# Designing a minibinder against an Rrf2 family regulator

The target is an Rrf2 family transcriptional regulator from Phycisphaerae, possibly just one domain of it.

Target sequence: MRLGRASSYAIFATAHLAQHMNGKPIQGRDIAEACGVPAGHLLKILQQLVRAQILSSERGPAGGFLLRKGARDITLLEIVEAIDGPISGDLQLRKVADEKEPTRRRLELTCRQVANHTRDVLRKADIAQLAGLR

Its site brings together a helix end, the loop that follows, a strand leading into another turn, and the C-terminal tail. A 73-residue minibinder meets this surface with its third and fourth helices.

Starting binder: SRKEEFRRYFERLAARGKISAKTAARLTREAVRPDLRGPARFRALQRVARYLHDKVGNLTEEEKQELIRLINA

Here is the predicted structure of the unmutated complex.
Amino acid sequence: MRLGRASSYAIFATAHLAQHMNGKPIQGRDIAEACGVPAGHLLKILQQLVRAQILSSERGPAGGFLLRKGARDITLLEIVEAIDGPISGDLQLRKVADEKEPTRRRLELTCRQVANHTRDVLRKADIAQLAGLR
Amino acid sequence: SRKEEFRRYFERLAARGKISAKTAARLTREAVRPDLRGPARFRALQRVARYLHDKVGNLTEEEKQELIRLINA
């Protein structure tokens, strides 16, 4: 299994904010520079994290981004789902037999079990742990 | 306890002459407000961190990292 590039950037940016927390916002360009990520790509990612209520932003020349909650309360699951959408077992089988076909049903159950396990692992991982803060 | 960890941290800063004993007591009360939960508690901790970085300009890197760990524990 492979994390998407945007999810990886989001995790690193969030860890950076946690590691350098001093109550002041950090500008997106500074986060991008510290993480080695193109600024335009990172700014889009940071806005996605604000919409997901993982980060907050402040306007103005002294503005930037802050964690909205403590690093121990920020799971990898919520970051990944904020960036890549929900981890589900849903099949994209528009041309296969209807919803009640037995093979389709069995595959859907297996895929849902995989998704549930992935979510469970990511839910147990948090930014404080990854950032070395606990 | 978390209250005791914050109290000891601020008392160490006071013992090192970086804040007064009165300020240490005030920051302890702000850091462990029992009426706050979740994001509101975290915002209170951010205000404490901002105060120290803005008003107590001689924190060492170790002191800064200790505070970050306490806030995120």
């Amino acid at each position: 299994m492979r994390l998407g590039r945007a999810s990886s950037y989001a995790i690193f940016a969030t860890a950076h904010l946690a590691q350098h927390m001093n109550g002041k916002p950090i500008q997106g360009r500074d986060i991008a520079e510290a993480c080695g990520v193109p600024a335009g790509h990172l700014l889009k990612i940071l806005q996605q994290l604000v919409r997901a209520q993982i980060l907050s932003s402040e306007r103005g020349p002294a503005g930037g981004f802050l964690l909205r909650k403590g690093a121990r309360d920020i799971t990898l699951l919520e970051i990944v789902e904020a960036i890549d959408g929900p981890i589900s077992g849903d099949l994209q089988l528009r041309k296969v037999a209807d919803e009640k076909e037995p093979t389709r049903r069995r595959l859907e159950l297996t895929c849902r079990q995989v998704a549930n396990h992935t979510r469970d692992v990511l839910r147990k991982a948090d930014i404080a742990q990854l950032a070395g803060l606990r | 306890s978390r209250k005791e960890e914050f109290r000891r941290y601020f008392e160490r800063l006071a013992a090192r002459g970086k804040i007064s004993a009165k300020t240490a007591a005030r920051l302890t009360r702000e850091a462990v407000r029992p009426d706050l939960r979740g994001p509101a508690r975290f915002r209170a901790l951010q205000r404490v961190a901002r105060y120290l970085h803005d008003k107590v300009g001689n924190l060492t890197e170790e002191e800064k990292q200790e505070l970050i760990r306490l806030i995120n524990a």

Nothing here is tested at the bench: all structures and effects on binding are computed. Each trial alters the current lead, initially the starting binder, and its swaps carry forward only if the variant ranks higher. Swaps always refer to binder residues.

## Trial 1

What does I68M, in helix 4, do to the starting binder?

Result: Predicted affinity falls sharply. Binder I68 rests against target M21 and L133, whereas the methionine variant cannot be placed reliably. A branched side chain may fit here better than a long, flexible one.

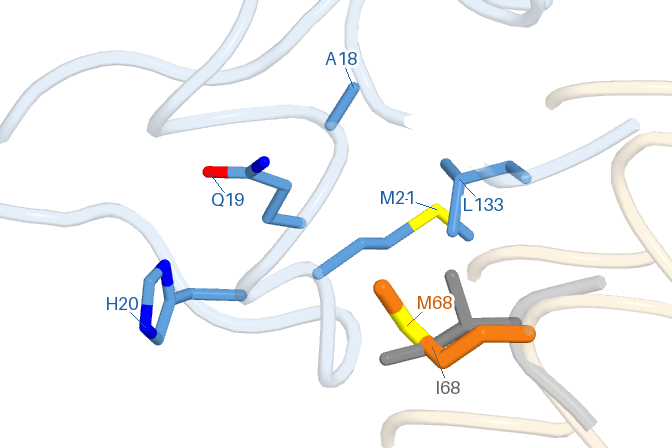
I68M near target M21 and L133, with the old side chain gray, the new one orange and target residues blue. Dashes in these pictures mark polar contacts in a single prediction; the text counts only contacts that most of the models share.

## Trial 2

How do H53Y in helix 3 and N72Y in helix 4 fare together?

Result: The pair is inferior by the score. Binder Y53 still touches target N22. Binder Y72 spreads onto target A18, M21 and G70 but gives up asparagine's hydrogen bond to the target A71 backbone. Either swap could be responsible.

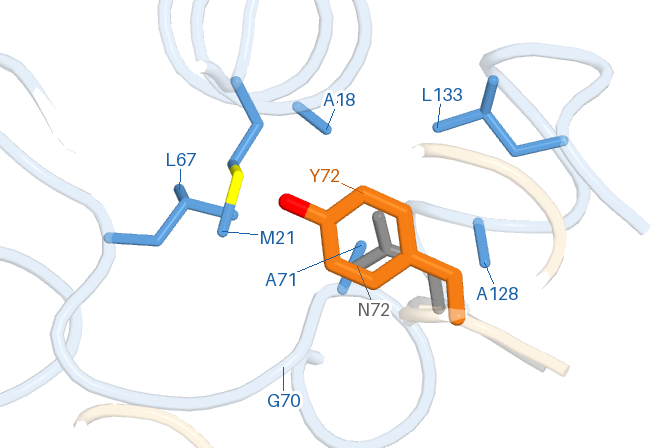
N72Y among target A18, M21, G70, A71 and L133.

## Trial 3

What follows from P39E in helix 3 with R69K in helix 4?

Result: Predicted affinity rises, and this variant becomes the current lead. Binder P39 only grazes target R68, while glutamate forms a salt bridge with it. Binder K69 touches target L133 as arginine did, and binder Q65 gains a hydrogen bond to the target Q19 backbone. The charge pair is a plausible cause, though this trial does not isolate it.

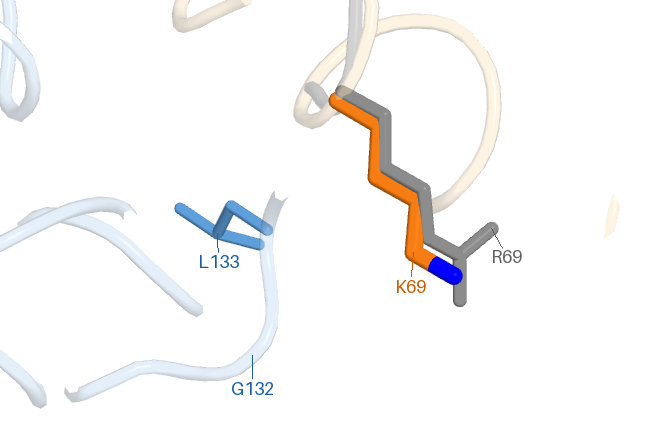
R69K beside target G132 and L133.

## Trial 4

What happens with R50T in helix 3 and I68Y?

Result: The variant is far inferior by the score, and its docking is uncertain. In the current lead, binder R50 lies along target G23 and K24, while binder I68 meets target H20, M21 and L133. Threonine may be too short, tyrosine too bulky, or both.

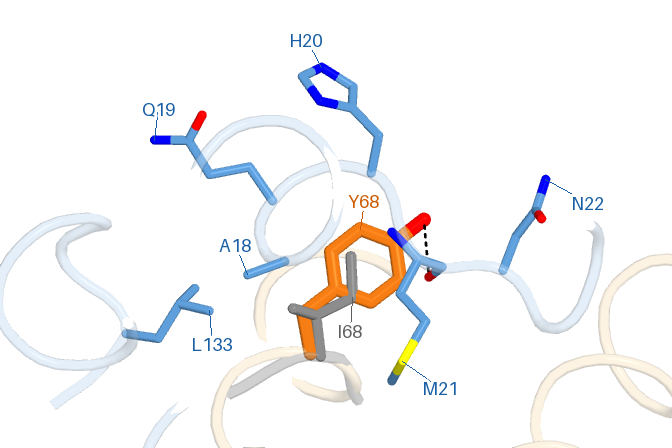
I68Y near target H20, M21 and L133.

## Trial 5

How does H53W perform alongside A73Q at the binder's C-terminus?

Result: Predicted affinity falls. In the current lead, binder H53 hydrogen-bonds to target N22 and touches K24; tryptophan retains only a simple contact with N22. Binder Q73 keeps the backbone hydrogen bond to target R72. That points to position 53, without settling it.

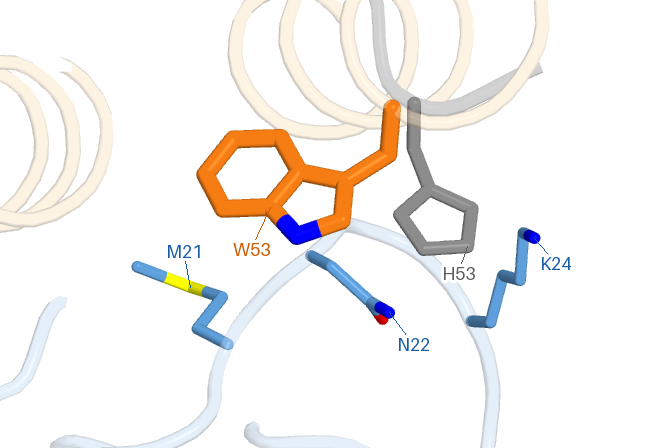
H53W beside target N22 and K24.

## Trial 6

What does H53F do alone?

Result: A steep fall in predicted affinity follows. Phenylalanine reaches target N22, but its ring cannot supply histidine's hydrogen bond. Binder Q65 also loses its bond to target Q19. This polar loop seems to suit a compact ring with hydrogen-bonding nitrogens.

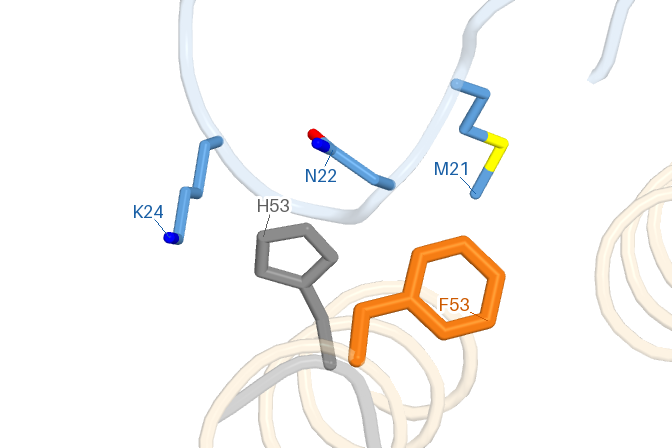
H53F beside target N22 and K24.

## Trial 7

What is the effect of A49E in helix 3 with I68L?

Result: By the score, this pair is much inferior. Binder E49 adds a hydrogen bond to the target G23 backbone, but binder L68 trades target H20 and M21 for Q19. Binder F42 and Q46 also lose touch with target M21, and binder R41 nears the like-charged target R72. The new bond apparently cannot offset these disturbances.

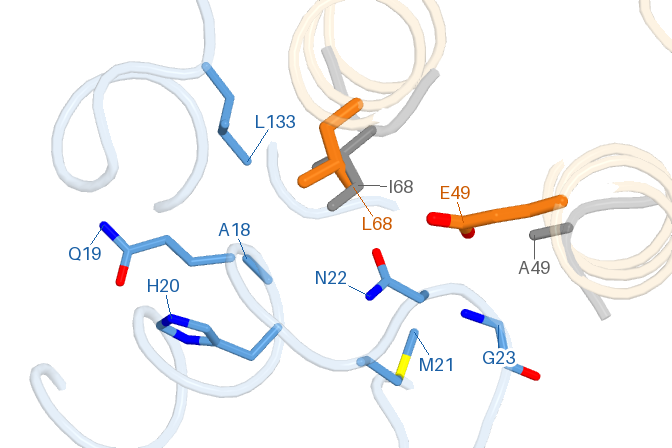
I68L and A49E around target Q19, M21, G23 and L133.

## Trial 8

Where does combining H53K and A73E lead?

Result: Predicted affinity falls heavily, and no dependable binding arrangement emerges. Lysine replaces the histidine bonded to target N22 and might repel target K24. Glutamate could in principle attract target R72, but its separate effect is unknown.

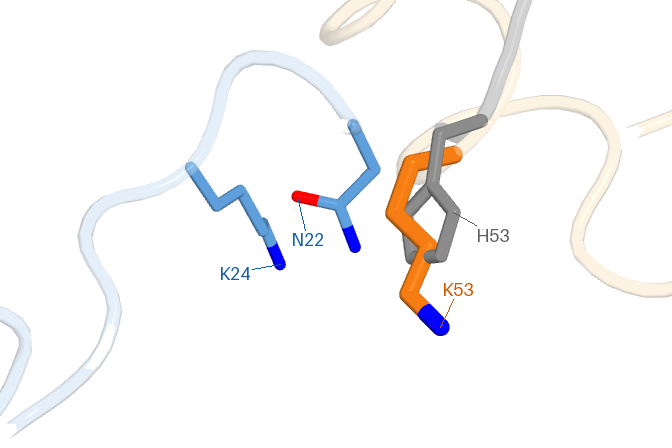
H53K near target N22 and K24.

## Trial 9

How does the single swap N72A compare with the current lead?

Result: It is superior by the score and is carried forward. Alanine gives up the hydrogen bond to the target A71 backbone and touches only target L133. Binder A49 gains contact with target M21, while binder I68 loses it. These contacts do not readily explain the gain, but the old bond appears dispensable.

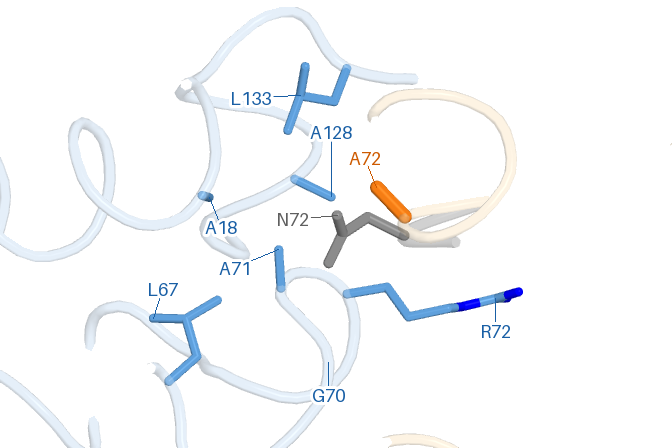
N72A near target A71 and L133.

## Trial 10

What does restoring arginine with K69R do?

Result: Predicted affinity holds about level, so lysine stays. Both long, positive side chains lean on target L133. This indifference suggests that P39E supplied the gain in trial 3.

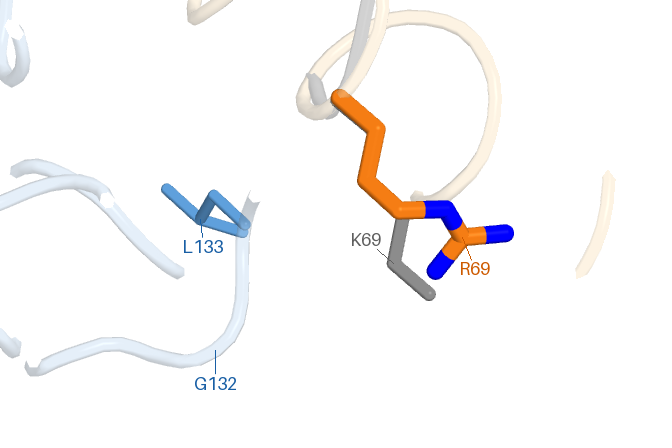
K69R beside target G132 and L133.

## Trial 11

What if K69R comes with A73Y?

Result: The combination is inferior by the score. Contact with target L133 persists, as does the backbone hydrogen bond to target R72. Since K69R alone is neutral, tyrosine is the likely cause, though the contacts do not show why.

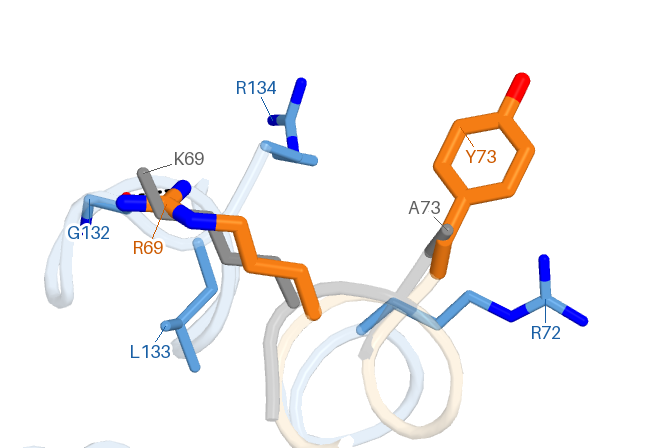
K69R and A73Y near target R72, L133 and R134.

## Trial 12

How does helix 3 respond to F42L and Q46W?

Result: There is a large fall in predicted affinity, with no trustworthy placement of the binder. In the current lead, binder F42 covers target M21 and the stretch from L67 to G70, while binder Q46 hydrogen-bonds to the target L67 backbone. Leucine may cover too little, and tryptophan may crowd its surroundings.

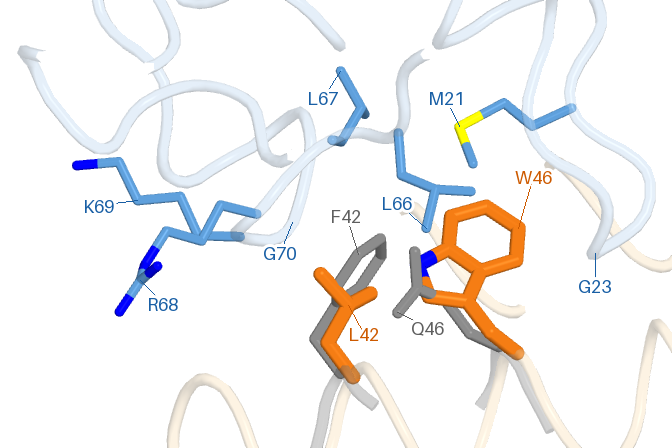
F42L and Q46W near target M21 and L67 through G70.

## Trial 13

What about F42E and Q46L at the same positions?

Result: This variant is greatly inferior by the score, and its position on the target is unresolved. Glutamate puts charge where an aromatic ring sat against target M21, and leucine cannot make glutamine's side-chain hydrogen bond. Either loss could matter.

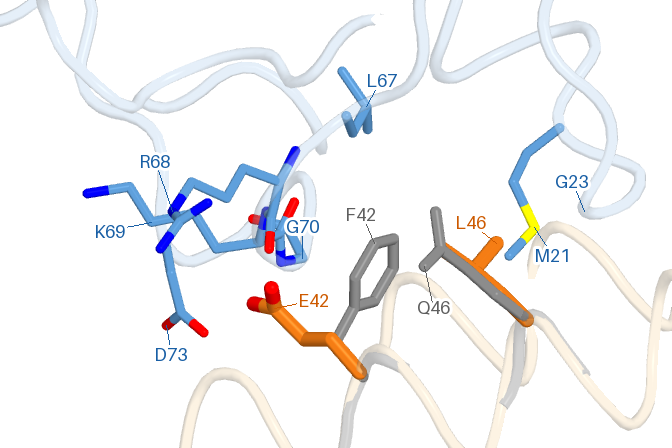
F42E and Q46L laid onto the earlier design's pose, near target M21 and L67 through G70.

## Trial 14

What comes of I71T and A72N, neighbors in helix 4?

Result: Predicted affinity rises, making this the current lead. Unlike isoleucine, which touches target M21, binder T71 has no persistent partner on the target. Binder N72 now hydrogen-bonds to the backbones of target A18 and M21, and binder Q46 switches its bond from target L67 to G23.

This design differs from the trial 3 lead only by I71T. The smaller threonine may therefore help indirectly, letting asparagine settle into a better position.

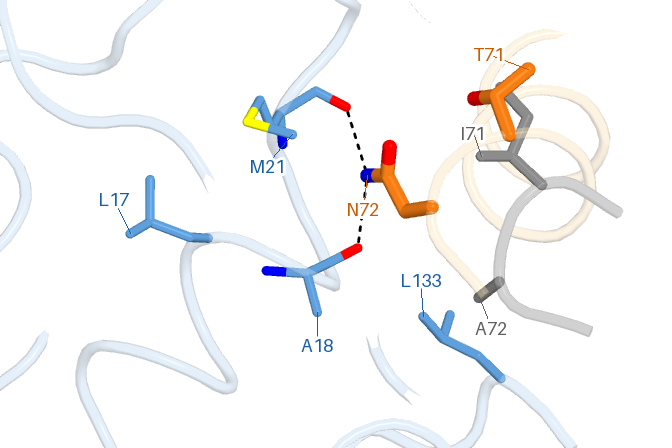
A72N and I71T near target A18 and M21, with the old binder laid onto the new pose.

## Trial 15

How do Q65V and N72Y, both in helix 4, fare?

Result: Together they are inferior by the score. Valine loses glutamine's faint contact with target Q19. Binder Y72 keeps a hydrogen bond to target A18 and reaches G70, A128 and L133, but loses the bond to M21. Binder Q46 also leaves target M21 and G23. Tyrosine's bulk may displace the helices, though valine could contribute.

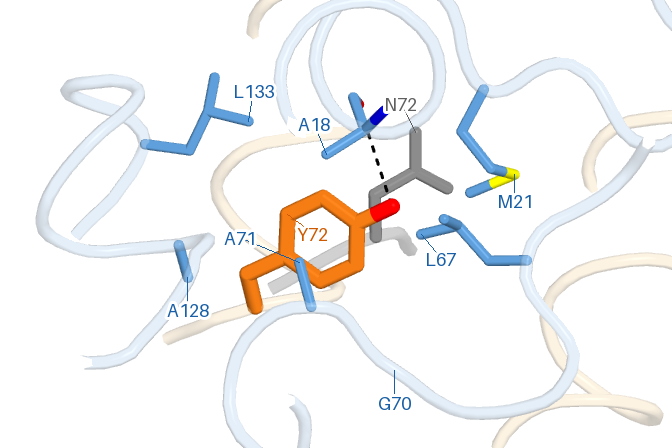
N72Y among target A18, G70, A128 and L133, with the old binder laid onto the new pose.

## Trial 16

What does K69R do in this setting?

Result: The score is essentially unchanged, and the current lead keeps lysine. Either residue touches target L133. Binder H53 gains a hydrogen bond to target K24, without an evident benefit.

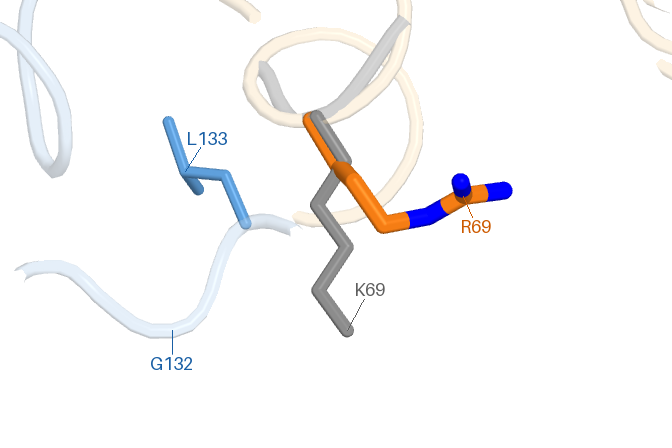
K69R next to target G132 and L133.

## Trial 17

What is the effect of N72L alone?

Result: Predicted affinity falls markedly. Leucine touches target A18 and L133 but cannot reproduce asparagine's hydrogen bonds to the A18 and M21 backbones. A new salt bridge from binder R50 to target E58 does not compensate. Given alanine's earlier gain, the likely problem is nonpolar bulk beside exposed backbone, and not just missing bonds.

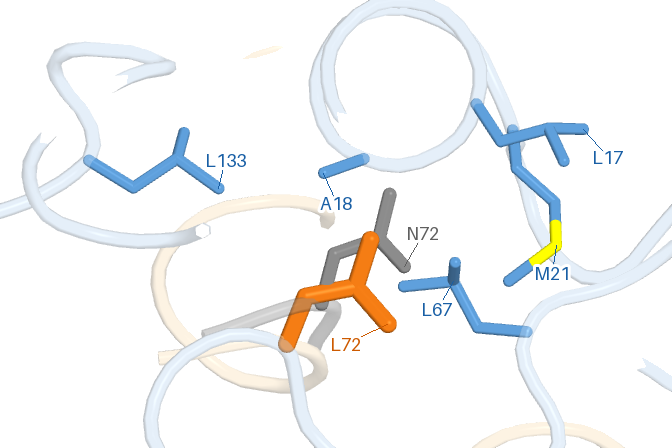
N72L near target A18, M21 and L133.

## What this target wants

The overall best is the trial 14 design, carrying P39E, R69K and I71T. It is far superior to the start by the score, and its interface is modelled with confidence.

Final binder: SRKEEFRRYFERLAARGKISAKTAARLTREAVRPDLRGEARFRALQRVARYLHDKVGNLTEEEKQELIKLTNA

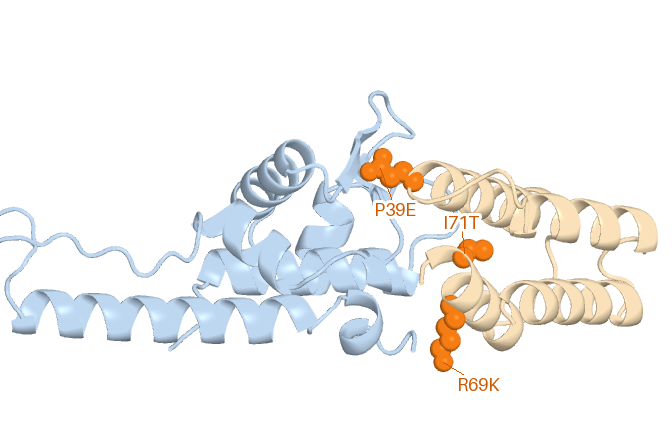
The final complex, with the target pale blue, the binder pale orange and side chains that differ from the start as orange spheres.

On binder helix 3, the predictions favor an acidic E39 facing target R68, an aromatic F42 across target M21 and L67 through G70, and a polar Q46 bonding to target backbone. Binder R50 lies along target G23 and K24, while the compact, polar H53 bonds to target N22. The evidence for binder positions 39, 42, 46 and 50 comes only from paired swaps.

On binder helix 4, they favor branched I68 against target Q19 and H20, either lysine or arginine at 69 against target L133, and the small T71. That threonine accompanies binder N72, whose amide bonds to the backbones of target A18 and M21. Binder position 73 works through its backbone, so alanine suffices.

The predictions argue against replacing binder H53 or I68, and against large nonpolar or aromatic side chains at binder positions 72 and 73. They favor preserving the fit around target M21 and well-placed hydrogen bonds over simply touching more of the target.